# Substitutions in an antibody Fv modelled against a bacterial DUF433 domain-containing protein

The starting design was an antibody Fv that lay across helical and strand residues of its target, a bacterial DUF433 domain-containing protein. Every structure and every verdict on binding below came from a prediction of the interface, not from measurement.

Target sequence: MSISIVAEPAPLTVDADGVIRVGGTRVTLDTIVAAFLDGATAEEIAQQYPSLDLADIYAAISYYLRHRPEVEAYLQQRRRLAEEVRRENERRFAPHGVRARLLARRQRRG

Starting design: VH: EVQLVESGGGLVQPGGSLRLSCAASGFDFSLYTMSWVRQAPGKGLEWVASILPANGDTDYADSVKGRFTISADTSKNTAYLQMNSLRAEDTAVYYCARGLPGVRLLTLWGQGTLVTVSS VL: DIQMTQSPSSLSASVGDRVTITCRASQDIDNFLAWYQQKPGKAPKLLIYSAKILESGVPSRFSGSGSGTDFTLTISSLQPEDFATYYCQQLDSSPYTFGQGTKVEIK

Backbone model:
Amino acid sequence: MSISIVAEPAPLTVDADGVIRVGGTRVTLDTIVAAFLDGATAEEIAQQYPSLDLADIYAAISYYLRHRPEVEAYLQQRRRLAEEVRRENERRFAPHGVRARLLARRQRRG
Amino acid sequence: EVQLVESGGGLVQPGGSLRLSCAASGFDFSLYTMSWVRQAPGKGLEWVASILPANGDTDYADSVKGRFTISADTSKNTAYLQMNSLRAEDTAVYYCARGLPGVRLLTLWGQGTLVTVSS
Amino acid sequence: DIQMTQSPSSLSASVGDRVTITCRASQDIDNFLAWYQQKPGKAPKLLIYSAKILESGVPSRFSGSGSGTDFTLTISSLQPEDFATYYCQQLDSSPYTFGQGTKVEIK
């Protein structure tokens, strides 16, 4: 008897906003990789995110380790987008300059 | 193995059309932004177009907007570049390449397919 | 559009030489820069991403430096297989433009 070895796709999907999510859940690849780099085990991550299957967490970590340039660039761009949203929200609530910031934002929107 | 294979290049007259294909194998192409990059004979690299198959978002270089259309068929793991109103300056080797969403870091490239636009 | 200007356009060098190629962006691109090597008749190959990080399998004689607008690719001791054309690419914003290339030739 022999074990049949087949390729299994990573349990990753891309949503309509271009965000990579894990295991058919709302948990992002960002979350898993950040926890892993902070030293969390897959088992600890599973305790924090009960909707995730342990196998899917391990597969996401494996995908990151095998695709570092792509994933690191993706995560860097994700952080840049999050910072842009935060700065836009801060401009909206600032007492002065709200109209000027809104006009500049409209010019930058593509 | 993990690879991209371009096809559909050839000789065409100015004003003509061609459709290039980029067949992906060994990976789930829907996770990746697919890009076309071209290189005219003896010249440098020029990004042409990108698509994220998951949501259909596309982006084009100004030099090809309105003439070229990038598309993807996720059931065939294949990206396409429909090139219309071809000009002599479109003569190039066309490479397909992949990157993750929002990122154009090109870690996997195809072998390229030559498009020659000449009367 | 962000313009990427490489210097020099070409250079001649001998095996063992230290080679330096520069790339300048027309605006701040942080570290969103990649370097590619291309040999005749072949697709480009990624060497360095995020300005300074070597891709897996790239020899340690290659290094990248810089941030903001000024970037450098260095080959510390040129080898016969390093005679190629090198391109930088900015990855900060669309269109994701390349430098014009630097051809490294045998002296």

Numbering is sequential along each chain and follows no antibody scheme. In CDR-H3, heavy-chain R98, L100, V103, L105 and T107 met the helical stretch from target P69 to Y74. CDR-H1 and CDR-H2 reached target L12, V14, A16 and Y63, while the light chain touched target P69, E72, Q76 and R80. Each variant was made from, and compared with, the best design so far, called the incumbent.

## Light-chain D92->M and Y96->W

Light-chain D92->M and Y96->W, both in CDR-L3, were together favored by the calculation, and the variant became the incumbent. D92 had formed a salt bridge and a backbone hydrogen bond with target R80. Methionine kept the hydrogen bond and lay against the arginine, whose long side chain can accept nonpolar contact. Neither residue at light-chain position 96 touched the target consistently. The new packing may have helped, but the two substitutions were not separated.

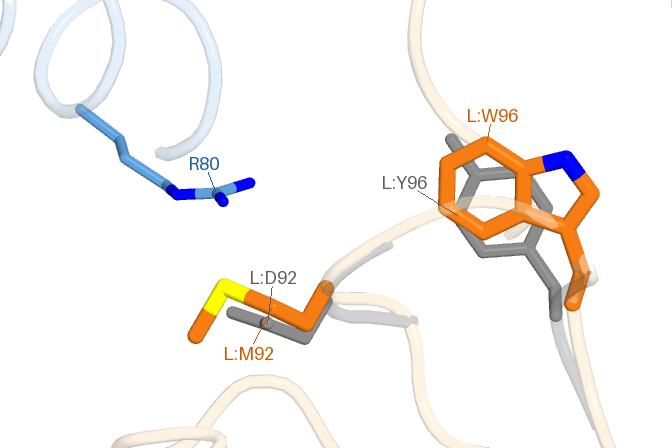
Light-chain D92->M and Y96->W with target R80, showing old side chains in gray, new ones in orange and the target in blue. Only one of the repeated predictions is pictured each time, with dashes for its possible hydrogen bonds; the text follows the consensus of the predictions, so the two can differ.

## Heavy-chain L100->G

The calculation strongly disfavored heavy-chain L100->G in CDR-H3. In the incumbent, this leucine nestled among target I20, E70, V71 and Y74, spanning strand and helix. With glycine, the Fv could not be placed reliably. Removing the side chain probably emptied a largely hydrophobic site and may also have loosened the loop.

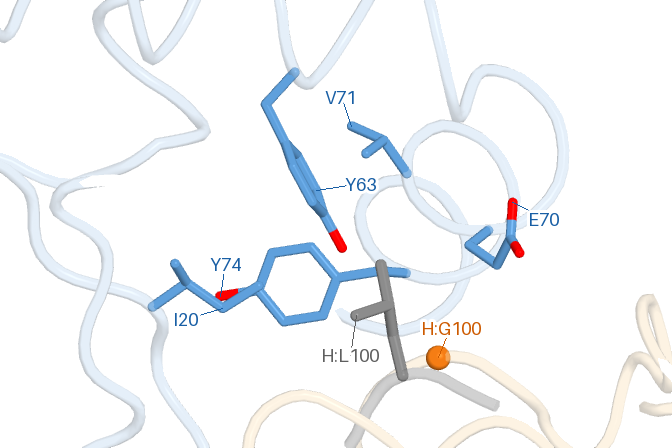
Heavy-chain L100->G with target I20, Y63, E70, V71 and Y74.

## Heavy-chain L100->R and light-chain F32->Y

Pairing heavy-chain L100->R with light-chain F32->Y was strongly disfavored, and the incumbent stood. F32, in CDR-L1, had rested against target Q76 and R80, but the variant's pose was too uncertain to assign new contacts. Arginine plausibly suited the leucine's nonpolar surroundings poorly, despite the nearby target E70. A cost from the added tyrosine hydroxyl could not be excluded.

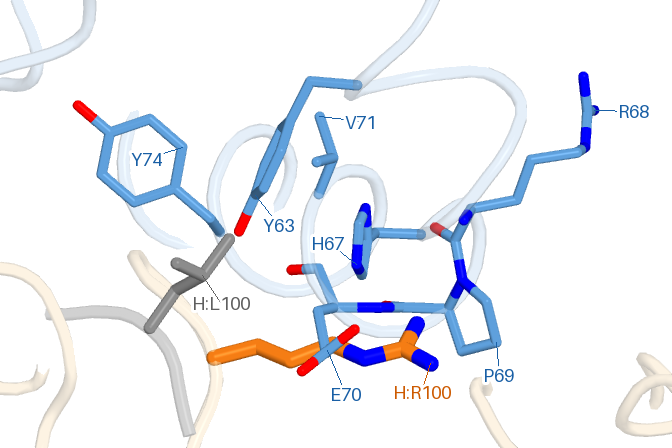
Heavy-chain L100->R, overlaid on the earlier design's pose, with target Y63, H67 to V71 and Y74.

## Light-chain Y49->R

Light-chain Y49->R, a framework substitution, was disfavored by a wide margin. The tyrosine had lain against target P69 and hydrogen-bonded to target E72. Although arginine could in principle pair with that glutamate, no dependable complex emerged. A flexible, charged side chain may have been a poor partner for the nonpolar proline ring.

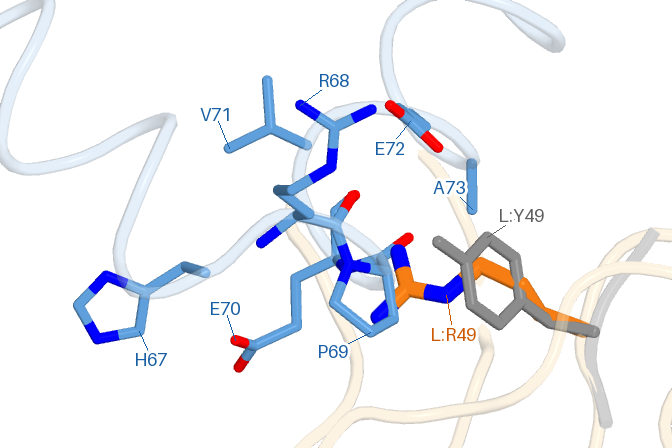
Light-chain Y49->R, overlaid on the earlier design's pose, with target residues H67 to A73.

## Heavy-chain Y32->A and L105->G

The variant carrying heavy-chain Y32->A and L105->G was heavily disfavored by the calculation. Y32 in CDR-H1 had hydrogen-bonded to target Y63, and L105 in CDR-H3 had covered target P69 and A73. With both side chains cut back, the Fv's position became uncertain. Either loss, or their combination, could have been responsible.

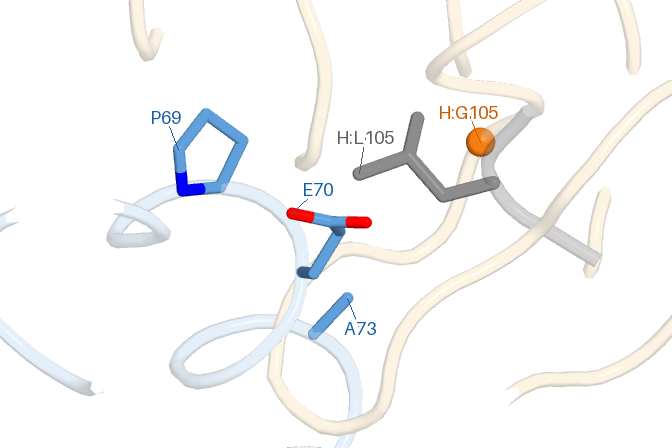
Heavy-chain L105->G, overlaid on the earlier design's pose, with target P69, E70 and A73.

## Heavy-chain T107->S and light-chain M92->A

The calculation disfavored heavy-chain T107->S combined with light-chain M92->A, so neither was kept. In CDR-H3, serine preserved both the threonine's hydrogen bond to target E70 and its packing there. In CDR-L3, alanine retained the backbone hydrogen bond to target R80 but lost the methionine's packing. That loss offered the most visible explanation, although the threonine methyl group might also have mattered.

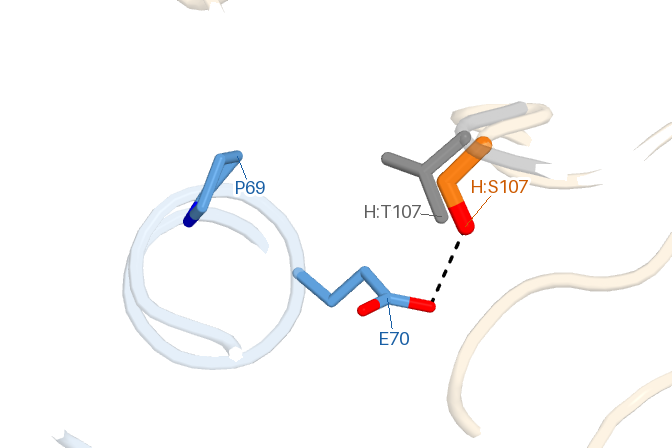
Heavy-chain T107->S with target P69 and E70.

## Heavy-chain A54->Y

Heavy-chain A54->Y in CDR-H2 was strongly disfavored. The alanine methyl group had sat against V14 on a target strand, whereas the tyrosine variant had no trustworthy placement. The loop probably approached the strand too closely to accommodate an aromatic ring.

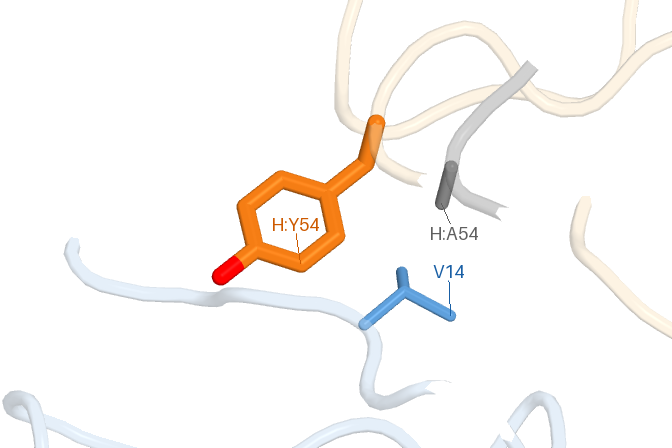
Heavy-chain A54->Y with target V14.

## Heavy-chain L100->H and light-chain F32->G

Introduced together, heavy-chain L100->H and light-chain F32->G were sharply disfavored. The modelled complex was unreliable, leaving only the former contacts as a guide. Histidine put a flat, polar ring where leucine had met target I20, E70, V71 and Y74, and glycine removed the aromatic surface facing target Q76 and R80. Both could have impaired packing, in unknown proportions.

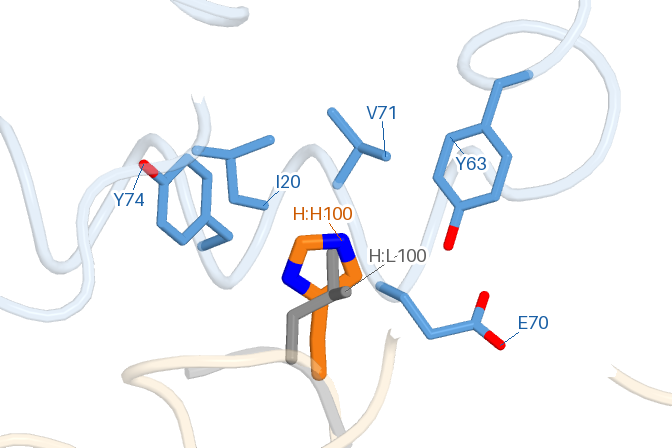
Heavy-chain L100->H with target I20, Y63, E70, V71 and Y74.

## Heavy-chain S30->N

Heavy-chain S30->N in CDR-H1 was favored by the calculation and joined the two CDR-L3 substitutions in the incumbent. Serine had only grazed target V14, and the larger, similarly polar asparagine did no more. The contacts did not explain the gain.

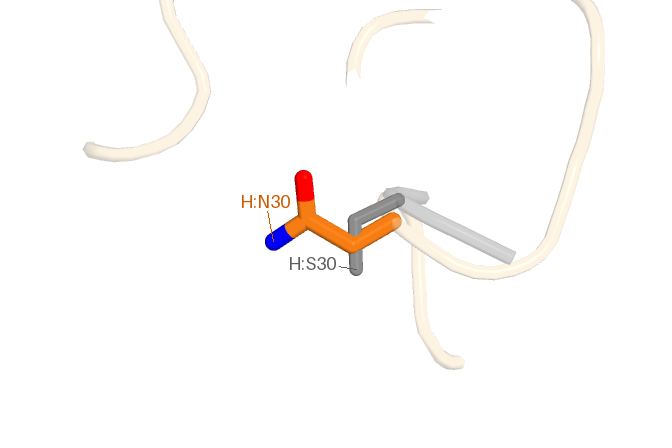
Heavy-chain S30->N, with no target residue near enough to be drawn.

## Heavy-chain V103->T

The calculation strongly disfavored heavy-chain V103->T in CDR-H3. Valine had rested on target A73 and Y74, and threonine touched the same residues. The two side chains are nearly alike in shape, but threonine replaces a methyl with a hydroxyl. The penalty therefore probably came from holding a polar group against a hydrophobic patch, where it would give up water without gaining a hydrogen bond to the target.

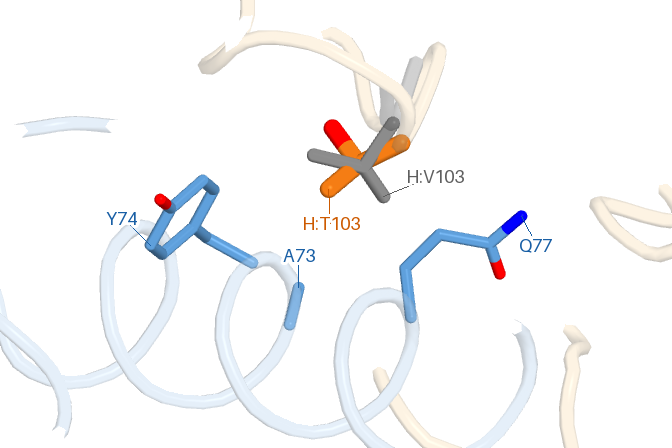
Heavy-chain V103->T with target A73, Y74 and Q77.

## Heavy-chain V103->K

At the same position, heavy-chain V103->K was heavily disfavored, and valine remained. In place of the valine's contact with target A73 and Y74, the prediction offered no credible arrangement of the complex. Lysine is both longer and charged, and the result was consistent with a site suited to a compact, nonpolar side chain.

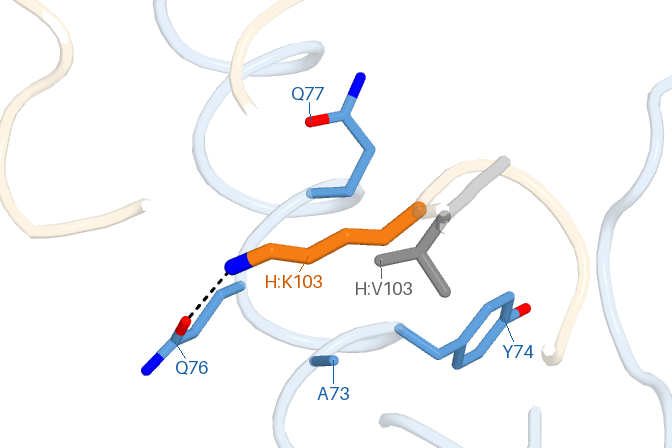
Heavy-chain V103->K with target A73, Y74, Q76 and Q77.

## Heavy-chain L31->W

Heavy-chain L31->W in CDR-H1 was disfavored by a large margin. The incumbent's leucine fitted against target L12, I20 and Y63, while the tryptophan variant could not be positioned with confidence. Because both side chains are hydrophobic, size and shape were the likelier problem: a rigid indole may not have fitted among these neighbors.

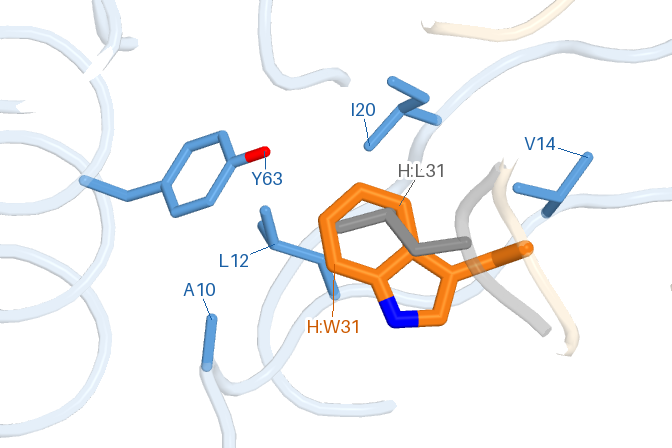
Heavy-chain L31->W with target A10, L12, V14, I20 and Y63.

## Heavy-chain Y32->T and A54->G

The combination of heavy-chain Y32->T and A54->G was strongly disfavored by the calculation. Threonine lost the tyrosine's hydrogen bond to target Y63 and made no lasting contact, and glycine merely brushed target V14. Elsewhere, packing disappeared between heavy-chain L52 and target V14, heavy-chain N55 and target A16, and heavy-chain L100 and target I20. A new hydrogen bond from heavy-chain N55 to the backbone of target D15 evidently did not compensate. The pair appeared to loosen the fit along the strands.

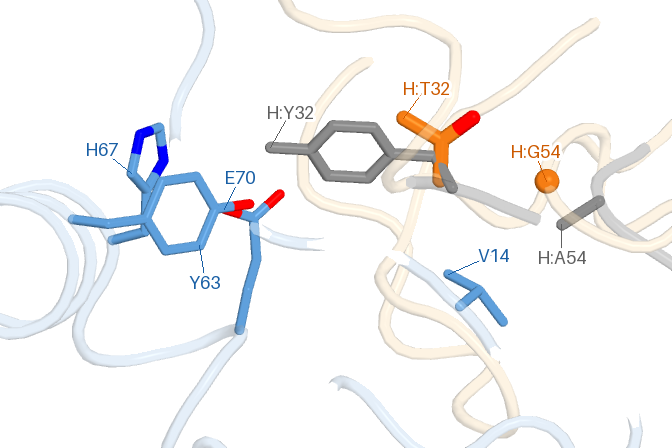
Heavy-chain Y32->T and A54->G with target V14, Y63, H67 and E70.

## Heavy-chain R98->K

Heavy-chain R98->K, at the base of CDR-H3, was sharply disfavored. Arginine had formed a salt bridge with target E70, which lysine scarcely reached despite carrying the same charge. Heavy-chain L100 also lost contact with target I20. Lysine lacks the reach and the broad hydrogen-bonding group of arginine, and the cost may have reflected losing these interactions with nothing in their place.

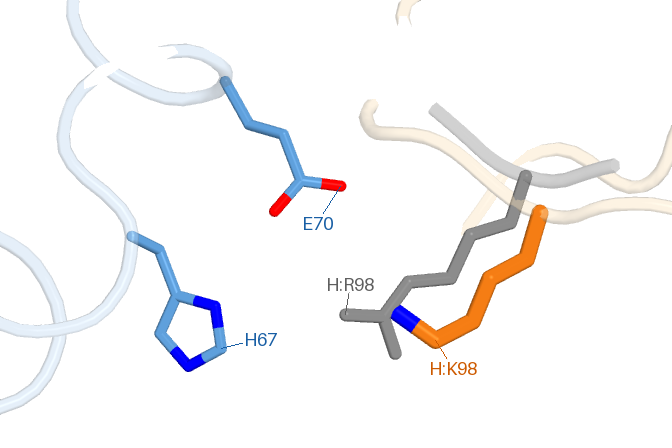
Heavy-chain R98->K with target H67 and E70.

## Heavy-chain L105->K and T107->V

Heavy-chain L105->K and T107->V, both in CDR-H3, gave a variant that the calculation strongly disfavored. Its pose was too doubtful to interpret. Lysine brought a charge to a position that had covered the nonpolar target P69 and A73, and valine lacked the hydroxyl with which threonine could bond to target E70. Either mismatch was a plausible cause.

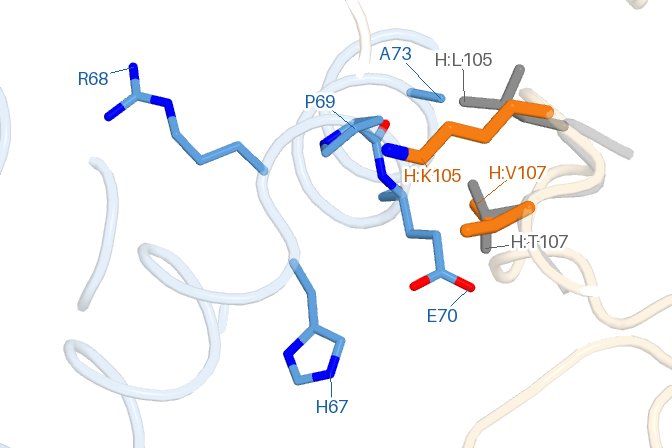
Heavy-chain L105->K and T107->V, overlaid on the earlier design's pose, with target H67 to E70 and A73.

## Heavy-chain Y32->F and V103->S

With heavy-chain Y32->F and V103->S, the design was heavily disfavored. Phenylalanine, lacking the hydroxyl, lost the hydrogen bond to target Y63 and made only glancing contact with target Y63 and E70. Serine still touched target A73 but no longer met Y74. Light-chain L91 gained a backbone hydrogen bond to target Q77, apparently too little to offset these losses. The result agreed with the earlier cost of a hydroxyl at heavy-chain position 103, without isolating either substitution.

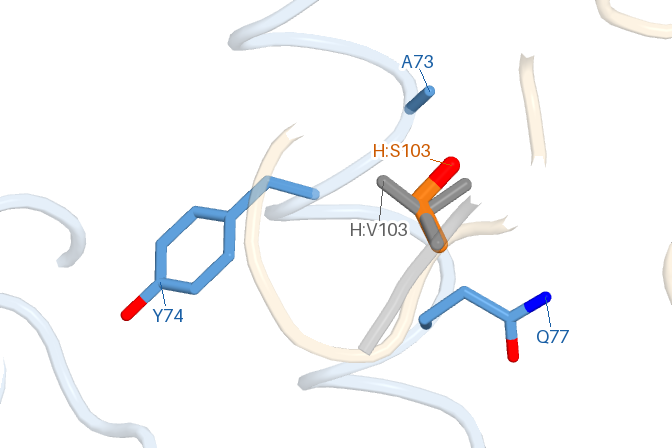
Heavy-chain V103->S with target A73, Y74 and Q77.

## Light-chain Y49->V

Light-chain Y49->V in the framework was favored by the calculation and was carried forward. Valine kept the contact with target P69 but gave up the hydrogen bond to target E72. Light-chain I53 in CDR-L2 now also met target P69, heavy-chain L105 exchanged its contact with target P69 for one with E70, and heavy-chain L100 gained a backbone hydrogen bond to target E70. Meanwhile, heavy-chain R98 lost its salt bridge to target E70, and heavy-chain L100 lost target I20. The smaller nonpolar residue may have let the helix settle differently, with the new contacts outweighing the old.

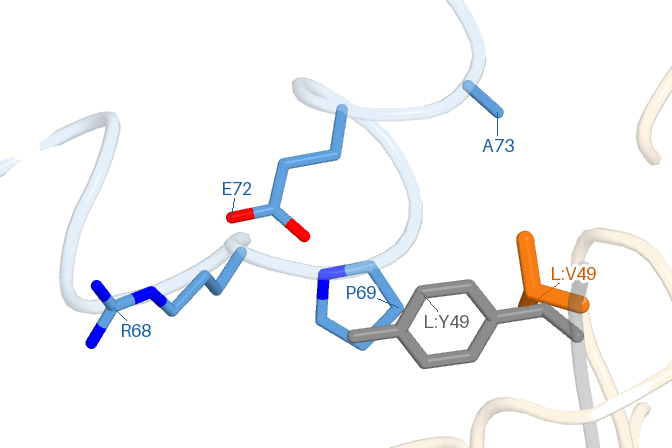
Light-chain Y49->V with target R68, P69, E72 and A73.

## The design with heavy-chain S30->N and light-chain Y49->V, D92->M and Y96->W

The best design overall carried these four substitutions, and the calculation strongly favored it over the start. Its interface was predicted with confidence.

Final design: VH: EVQLVESGGGLVQPGGSLRLSCAASGFDFNLYTMSWVRQAPGKGLEWVASILPANGDTDYADSVKGRFTISADTSKNTAYLQMNSLRAEDTAVYYCARGLPGVRLLTLWGQGTLVTVSS VL: DIQMTQSPSSLSASVGDRVTITCRASQDIDNFLAWYQQKPGKAPKLLIVSAKILESGVPSRFSGSGSGTDFTLTISSLQPEDFATYYCQQLMSSPWTFGQGTKVEIK

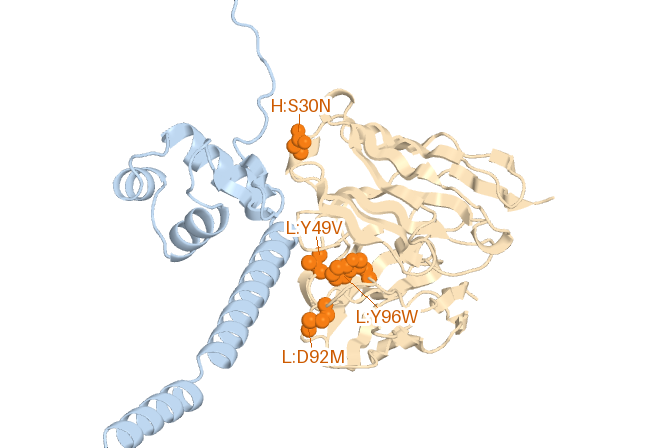
The whole final complex, with the target in pale blue, the binder in pale orange and side chains that differ from the start as orange spheres.

## What the predictions favored against this target

The predictions favored closely sized nonpolar side chains at the center of the interface: heavy-chain L100 against target V71 and Y74, heavy-chain V103 against target A73 and Y74, heavy-chain L31 against target L12, I20 and Y63, and the small heavy-chain A54 against target V14. At light-chain position 49, facing target P69, valine was preferred to tyrosine, and tyrosine to arginine.

Target E70 was the main polar partner, bonded in the final design by heavy-chain T107 and the heavy-chain L100 backbone. Arginine was preferred to lysine at heavy-chain position 98, although its salt bridge was absent from the final model. The favored designs also kept heavy-chain Y32 bonded to target Y63, heavy-chain L105 on the helix, and light-chain F32 and M92 against target R80. Support for those four residues, and for heavy-chain T107, came only from paired substitutions.

The predictions argued against removing the side chain at heavy-chain position 100, placing a hydroxyl or charge at heavy-chain position 103, and crowding heavy-chain positions 31 or 54 with large aromatic rings. They favored leaving this hydrophobic center intact and making adjustments around its edge.